The target is a eukaryotic ankyrin repeat protein.

Target sequence: MVKECDEWAREHGCPWDASTCHGAAGGGHLEVLQWAREHGCPRDARTCAFAAGGGHLEVLQWAREHGCPWDASTCHGAAGGGHLEVLQWAREHGCPRDARTCE

Starting minibinder: SNREEIEEIREELEELRELYEEEGVADYERLRRRAERLDGRIRARIEIVKQEEPSEEREAALEALYILLARLGDMMTIARMELRAEAAAS

All structures and binding effects here are computed rather than measured, and they may be mistaken.

Problem: What does D39E, in the binder's second helix, do to the starting design?

Solution: It is expected to enhance affinity. Asp39 hydrogen-bonds to His29 in a target loop, whereas Glu39 rests against that histidine. The extra methylene may give a better fit while preserving the charge. This variant becomes the parent, the design on which further replacements are made.

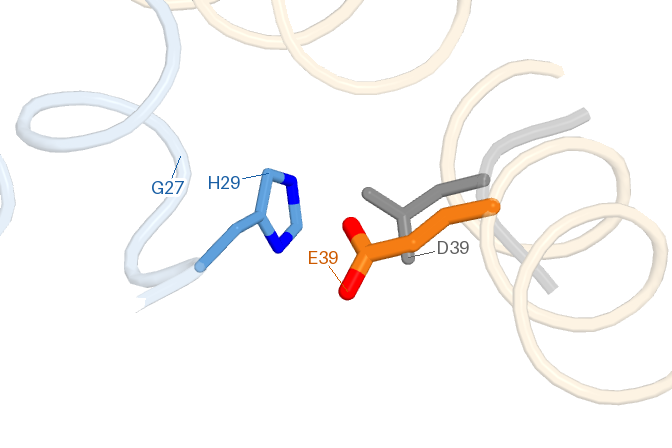
D39E near target Gly27 and His29, with the old side chain gray, the new one orange and target residues blue. These views use one predicted model apiece and draw its polar contacts as dashes; only those that persist from model to model count as bonds in the text.

Problem: How does Y66F+D74Y, in the third helix, compare with the parent?

Solution: The pair is expected to enhance affinity and is carried forward. Phe66 gives up tyrosine's hydrogen bond to target Glu31 but still lies against Glu31, Val32 and Trp35. Asp74 touches target Gly23, while Tyr74 also covers Ser19, His22 and Phe50. Glycine leaves room for a ring, which may outweigh contacts lost at binder Leu69 and Thr77, though neither replacement is tested alone.

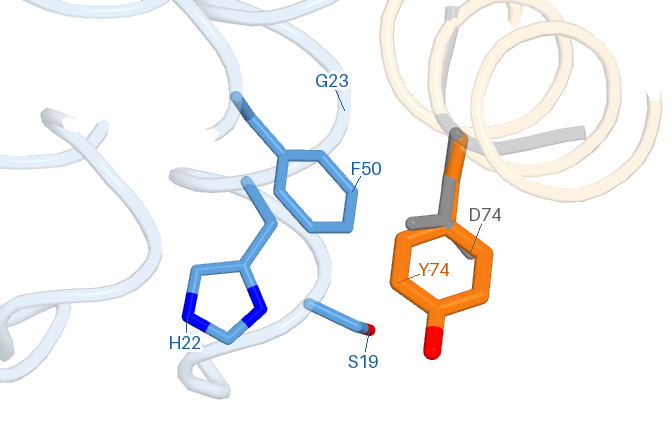
D74Y with target Ser19, His22, Gly23 and Phe50.

Problem: What follows from K50Y+Y74S, spanning the second and third helices?

Solution: Expected affinity falls sharply, so the parent stays. No reliable binding arrangement emerges. Tyrosine cannot reproduce the salt bridge from binder Lys50 to target Glu31, and serine is too small to cover the patch beneath Tyr74. Either loss could be responsible.

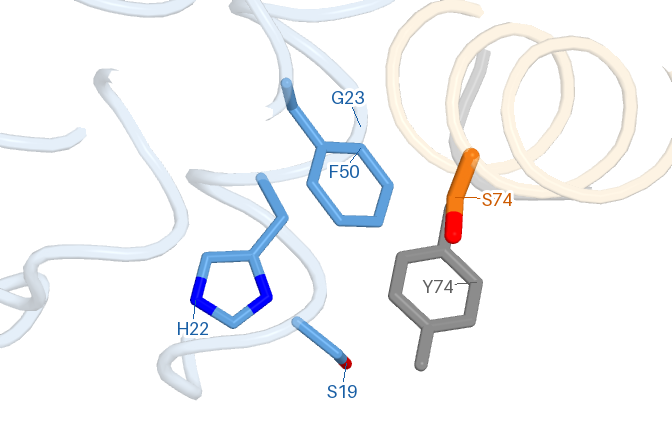
Y74S with target Ser19, His22, Gly23 and Phe50.

Problem: Can the third helix accommodate R71P?

Solution: This replacement is expected to reduce affinity greatly and is dropped. Binder Arg71 has no persistent contact with the target, yet the variant cannot be placed with confidence. Proline lacks a backbone hydrogen-bond donor and probably distorts the helix that carries most of the interface.

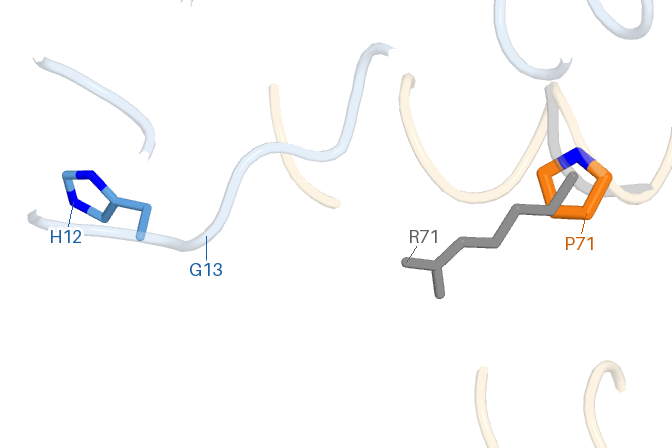
R71P with target His12 and Gly13.

Problem: Does E39Q, exchanging an acid for its amide, make a difference?

Solution: It is expected to reduce affinity, and Glu39 stays. Gln39 touches target His29 and even adds a hydrogen bond, while binder Arg80 loses its bond to the backbone of target Gly26. As with Asp39, hydrogen-bonding to this histidine is no guarantee of an advantage. Length and negative charge may matter together.

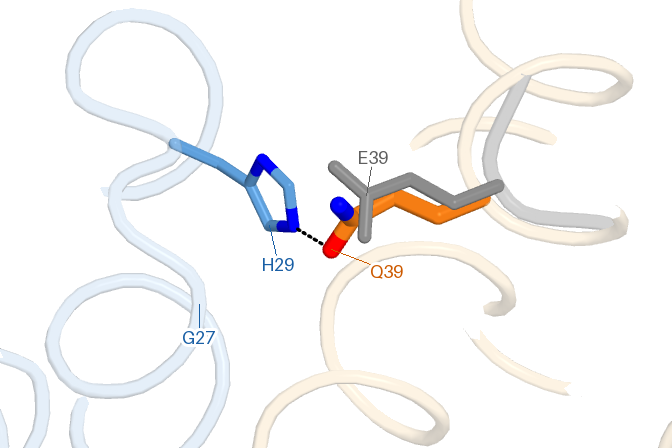
E39Q with target Gly27 and His29.

Problem: What about E39K+E63Q, which removes acids from the second and third helices?

Solution: Predicted affinity declines, and neither replacement is kept. Lys39 still meets target His29, and Gln63, like Glu63, lies against target Trp35. The backbone of target Gly26 trades its hydrogen bond from binder Arg80 for one from Thr77. Charge reversal at 39 is a plausible cause, although it is not isolated.

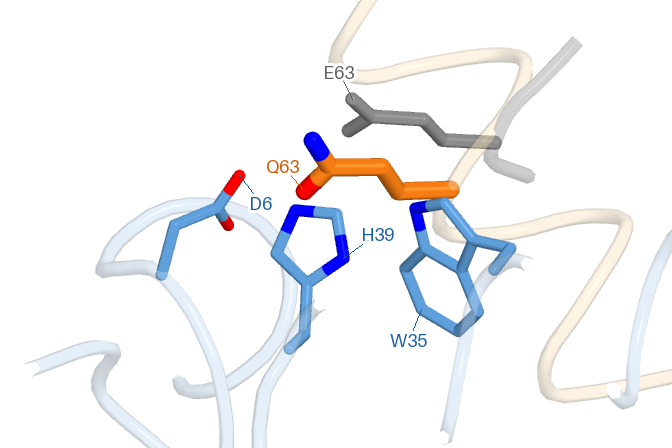
E63Q with target Asp6, Trp35 and His39.

Problem: How do the neighboring replacements L69K+A70Y fare in the third helix?

Solution: A large reduction in affinity is expected, leaving the parent in place. The variant finds no dependable position on the target. In the parent, Leu69 touches target His29 and Ala70 sits against target Thr20. Tyrosine may be too bulky for alanine's space, and lysine may bring charge into a contact that suits hydrocarbon.

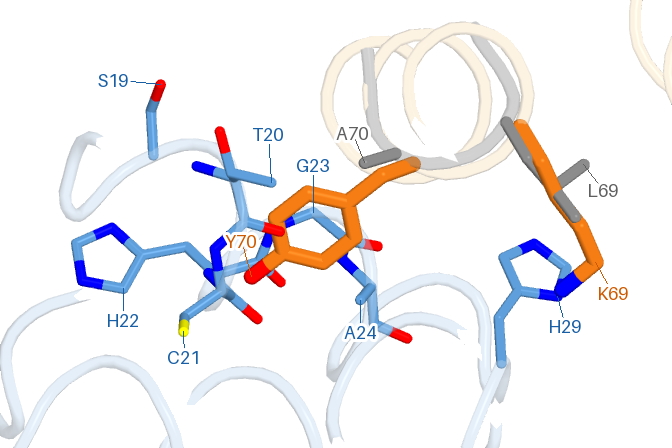
L69K+A70Y laid onto the parent's pose, with target Ser19 through Ala24 and His29.

Problem: Y74I+R84L puts two aliphatic side chains on the third helix. What is the effect?

Solution: The pair is expected to reduce affinity greatly and is discarded. Ile74 reaches target Ser19 and Phe50 but not His22 or Gly23, suggesting that greasiness cannot substitute for a broad ring. Leu84 touches target Gly81 where Arg84 touches Gly80, and target Gly26 again bonds to binder Thr77 instead of Arg80. Both replacements may contribute.

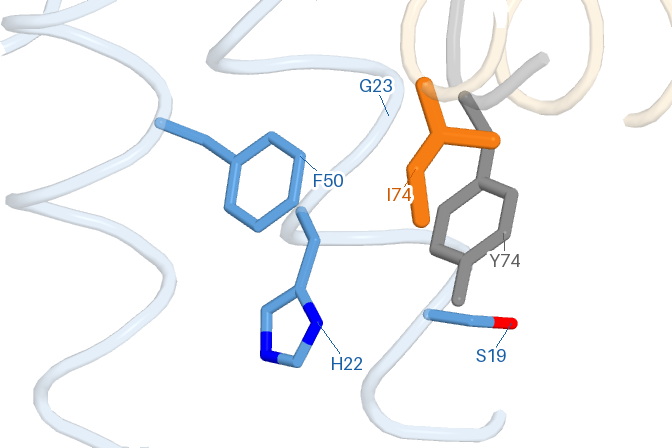
Y74I with target Ser19, His22, Gly23 and Phe50.

Problem: What happens when K50E+R84G removes two of the binder's positive charges?

Solution: Affinity is expected to drop, so the parent remains. Glu50 loses the salt bridge to target Glu31 and would tend to repel it, while Gly84 only grazes target Gly80. The binder shifts, with its Thr77 bonding to target Gly26 and its Arg80 switching to the backbone of target Gly81. These new bonds apparently do not compensate.

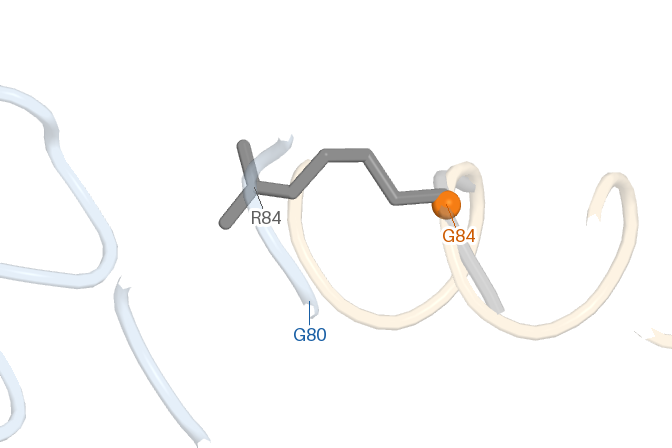
R84G near target Gly80, with the old binder laid onto the new pose.

Problem: Where does E59K+E63Q, early in the third helix, leave the design?

Solution: It is expected to enhance affinity and becomes the parent. The contacts do not explain why: binder position 59 has no lasting target contact before or after, and position 63 stays against target Trp35. Less negative charge near the target's acidic residues might help. Since E63Q also appears in the unfavorable pair with E39K, it cannot be judged alone.

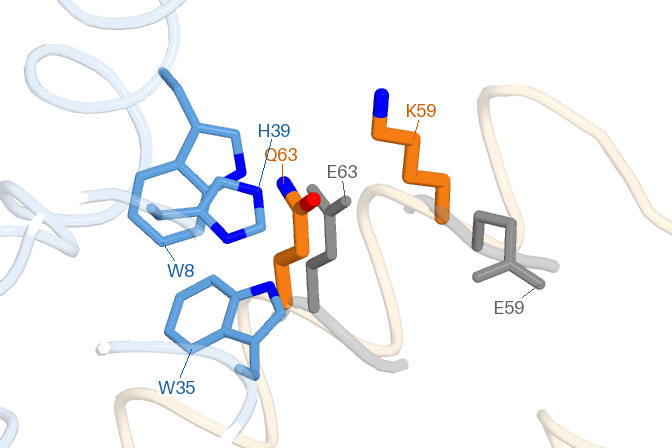
E59K+E63Q with target Trp8, Trp35 and His39.

Problem: What comes of R43A+F66W+L69V, across the second and third helices?

Solution: The combination is expected to reduce affinity and is set aside. Ala43 loses arginine's hydrogen bond to target His29, although binder Glu39 gains one. Val69 retains target His29 but misses Val32, which Leu69 reaches in this parent. Trp66 meets the same target residues as Phe66, so the trial seems to shrink useful side chains without gaining new surface.

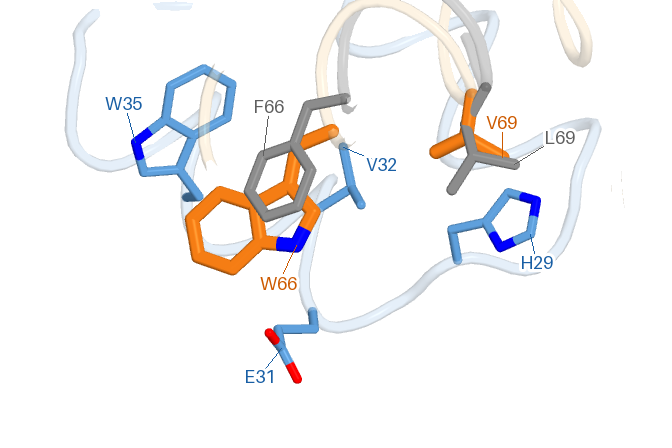
F66W+L69V with target His29, Glu31, Val32 and Trp35.

Problem: How does I9M+A64S+T77S, in the first and third helices, alter the prediction?

Solution: Enhanced affinity is expected, and all three replacements are adopted. Met9, like Ile9, makes no regular target contact, and Ser64 just brushes target Trp8. Ser77 keeps threonine's contact with target Phe50 using one less methyl group. This trial alone cannot apportion the gain.

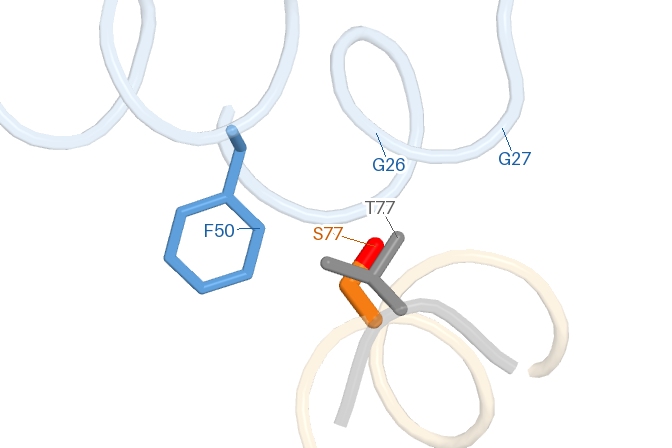
T77S with target Gly26, Gly27 and Phe50.

Problem: What if E39A+S77T shortens one binder side chain and restores the methyl to another?

Solution: The expected loss of affinity is large, and the parent is retained. Ala39 no longer holds onto target His29, while Thr77 still touches target Phe50. Losing the histidine contact is the visible change, but threonine may share the blame.

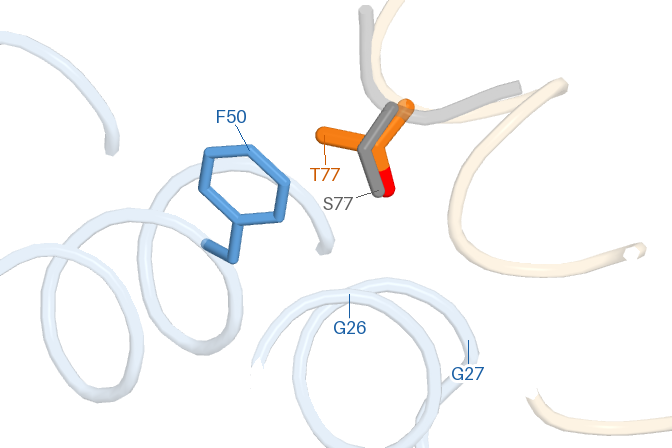
S77T with target Gly26, Gly27 and Phe50.

Problem: Does A87E, near the end of the third helix, matter?

Solution: Affinity is expected to stay about the same, and Ala87 remains. Neither side chain engages the target consistently, so the added charge probably just meets solvent.

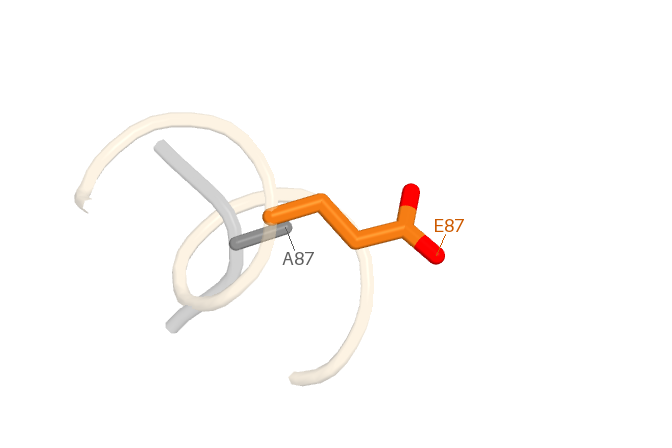
A87E, with no target residue close enough to be drawn.

Problem: What is the result of A60Y+Q63Y+F66R along the third helix?

Solution: It is expected to reduce affinity and is not adopted. Tyr60 newly reaches target Trp8 and His12. Tyr63 keeps target Trp35, adds Trp8, His12, Pro15 and Trp16, and hydrogen-bonds to the Gly13 backbone. Arg66 remains on target Val32 and Trp35 but leaves Glu31. A charge on this nonpolar patch may cost more than the tyrosines bring, or the added rings may fit awkwardly.

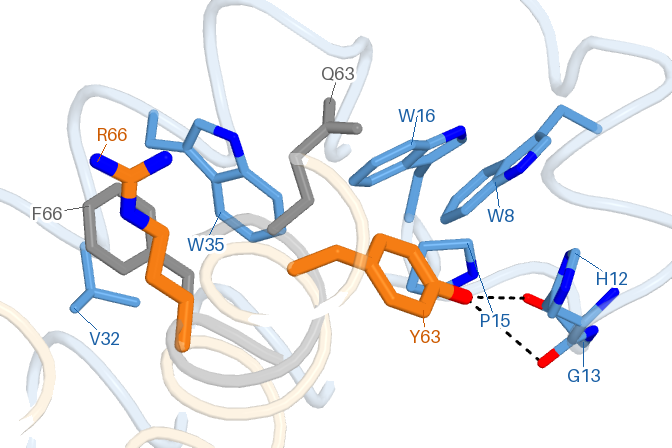
Q63Y+F66R with target Trp8, His12, Gly13, Pro15, Trp16, Val32 and Trp35.

Problem: What does S77T do by itself?

Solution: It is expected to reduce affinity, so Ser77 stays. Both side chains touch target Phe50, leaving the cause unclear, though threonine's branch may crowd the site. The result suggests that T77S contributes to the earlier triple gain, and that E39A deepens the loss when paired with S77T.

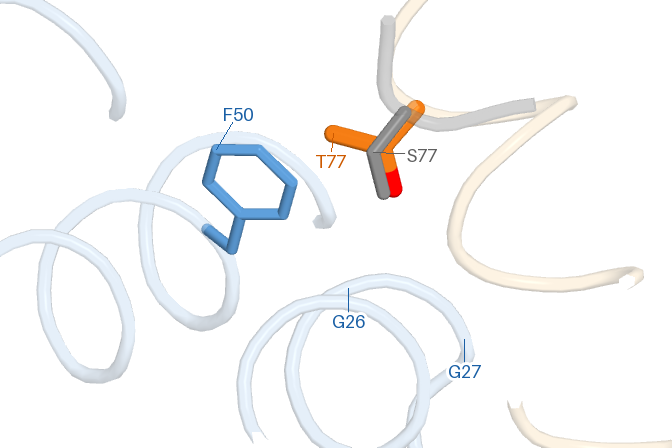
S77T with target Gly26, Gly27 and Phe50.

Problem: How do two aromatic replacements, R10W+E56F in the first and third helices, compare?

Solution: Little change in affinity is expected, and the parent stands. Binder Arg10 only skims target His12, and Trp10 finds no lasting partner. Position 56 has none before or after, so the rings presumably have nothing to grip.

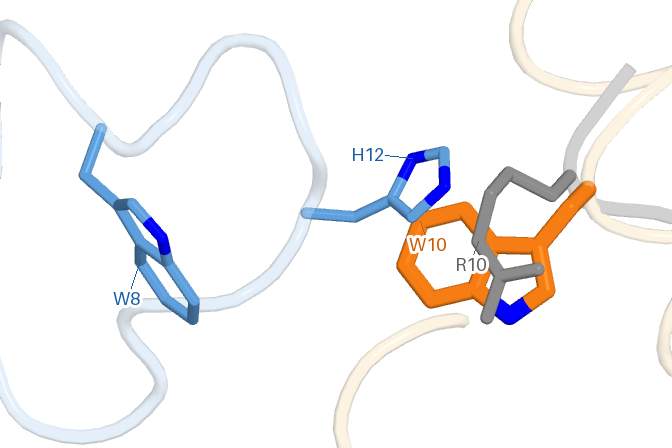
R10W with target Trp8 and His12.

Problem: What does R43Y+K50R bring to the second helix?

Solution: It is expected to leave affinity essentially unchanged and is not carried forward. Tyr43 lies against target His29 and hydrogen-bonds to it, where Arg43 now makes only glancing contact. Arg50 preserves the salt bridge to target Glu31, suggesting that either basic side chain can serve.

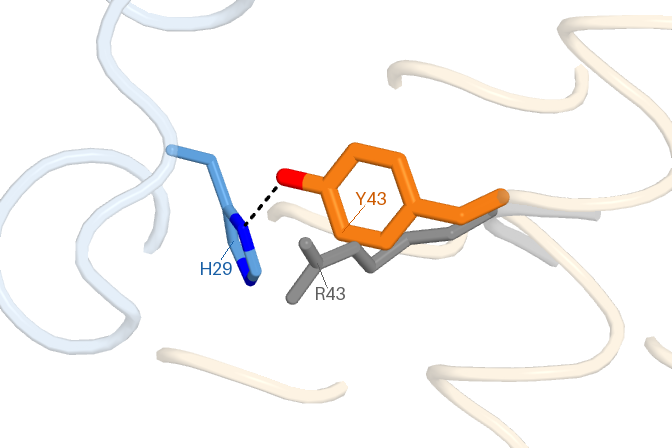
R43Y with target His29.

The best design overall carries I9M+D39E+E59K+E63Q+A64S+Y66F+D74Y+T77S. It has a confidently modelled interface and is expected to bind far more tightly than the starting design.

Final sequence: SNREEIEEMREELEELRELYEEEGVADYERLRRRAERLEGRIRARIEIVKQEEPSEERKAALQSLFILLARLGYMMSIARMELRAEAAAS

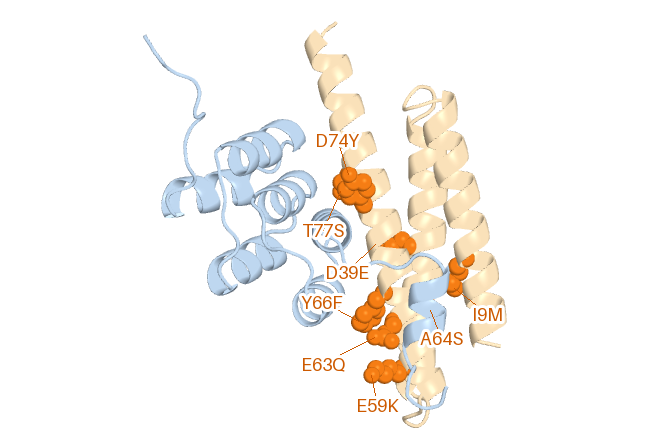
The final complex, with the target pale blue, the binder pale orange and side chains that differ from the start as orange spheres.

The predictions favor an unbroken third helix laid across the target's glycine-rich surface. It carries aromatic rings at Phe66, against target Glu31, Val32 and Trp35, and at Tyr74, over target Ser19, His22, Gly23 and Phe50. Small side chains seem best at Ala70, beside target Thr20, and Ser77, beside target Phe50.

Around these, binder Gln63 and Ile67 meet target Trp35, Leu69 meets His29 and Val32, and Ile78 and Met81 cover Phe50. Binder Arg80 hydrogen-bonds to the backbone of target Gly26, and Arg84 to that of Gly53 and Gly80. From the second helix, the predictions favor glutamate at 39 against target His29 and a positive charge at 50 for target Glu31.

They disfavor proline within the binding helix and threonine at 77. With less certainty, because these replacements come in combinations, they also disfavor bulk at 70, charge at 66 or 69, loss of the ring at 74 and removal of Arg84. Extra contacts or hydrogen bonds do not by themselves ensure higher predicted affinity.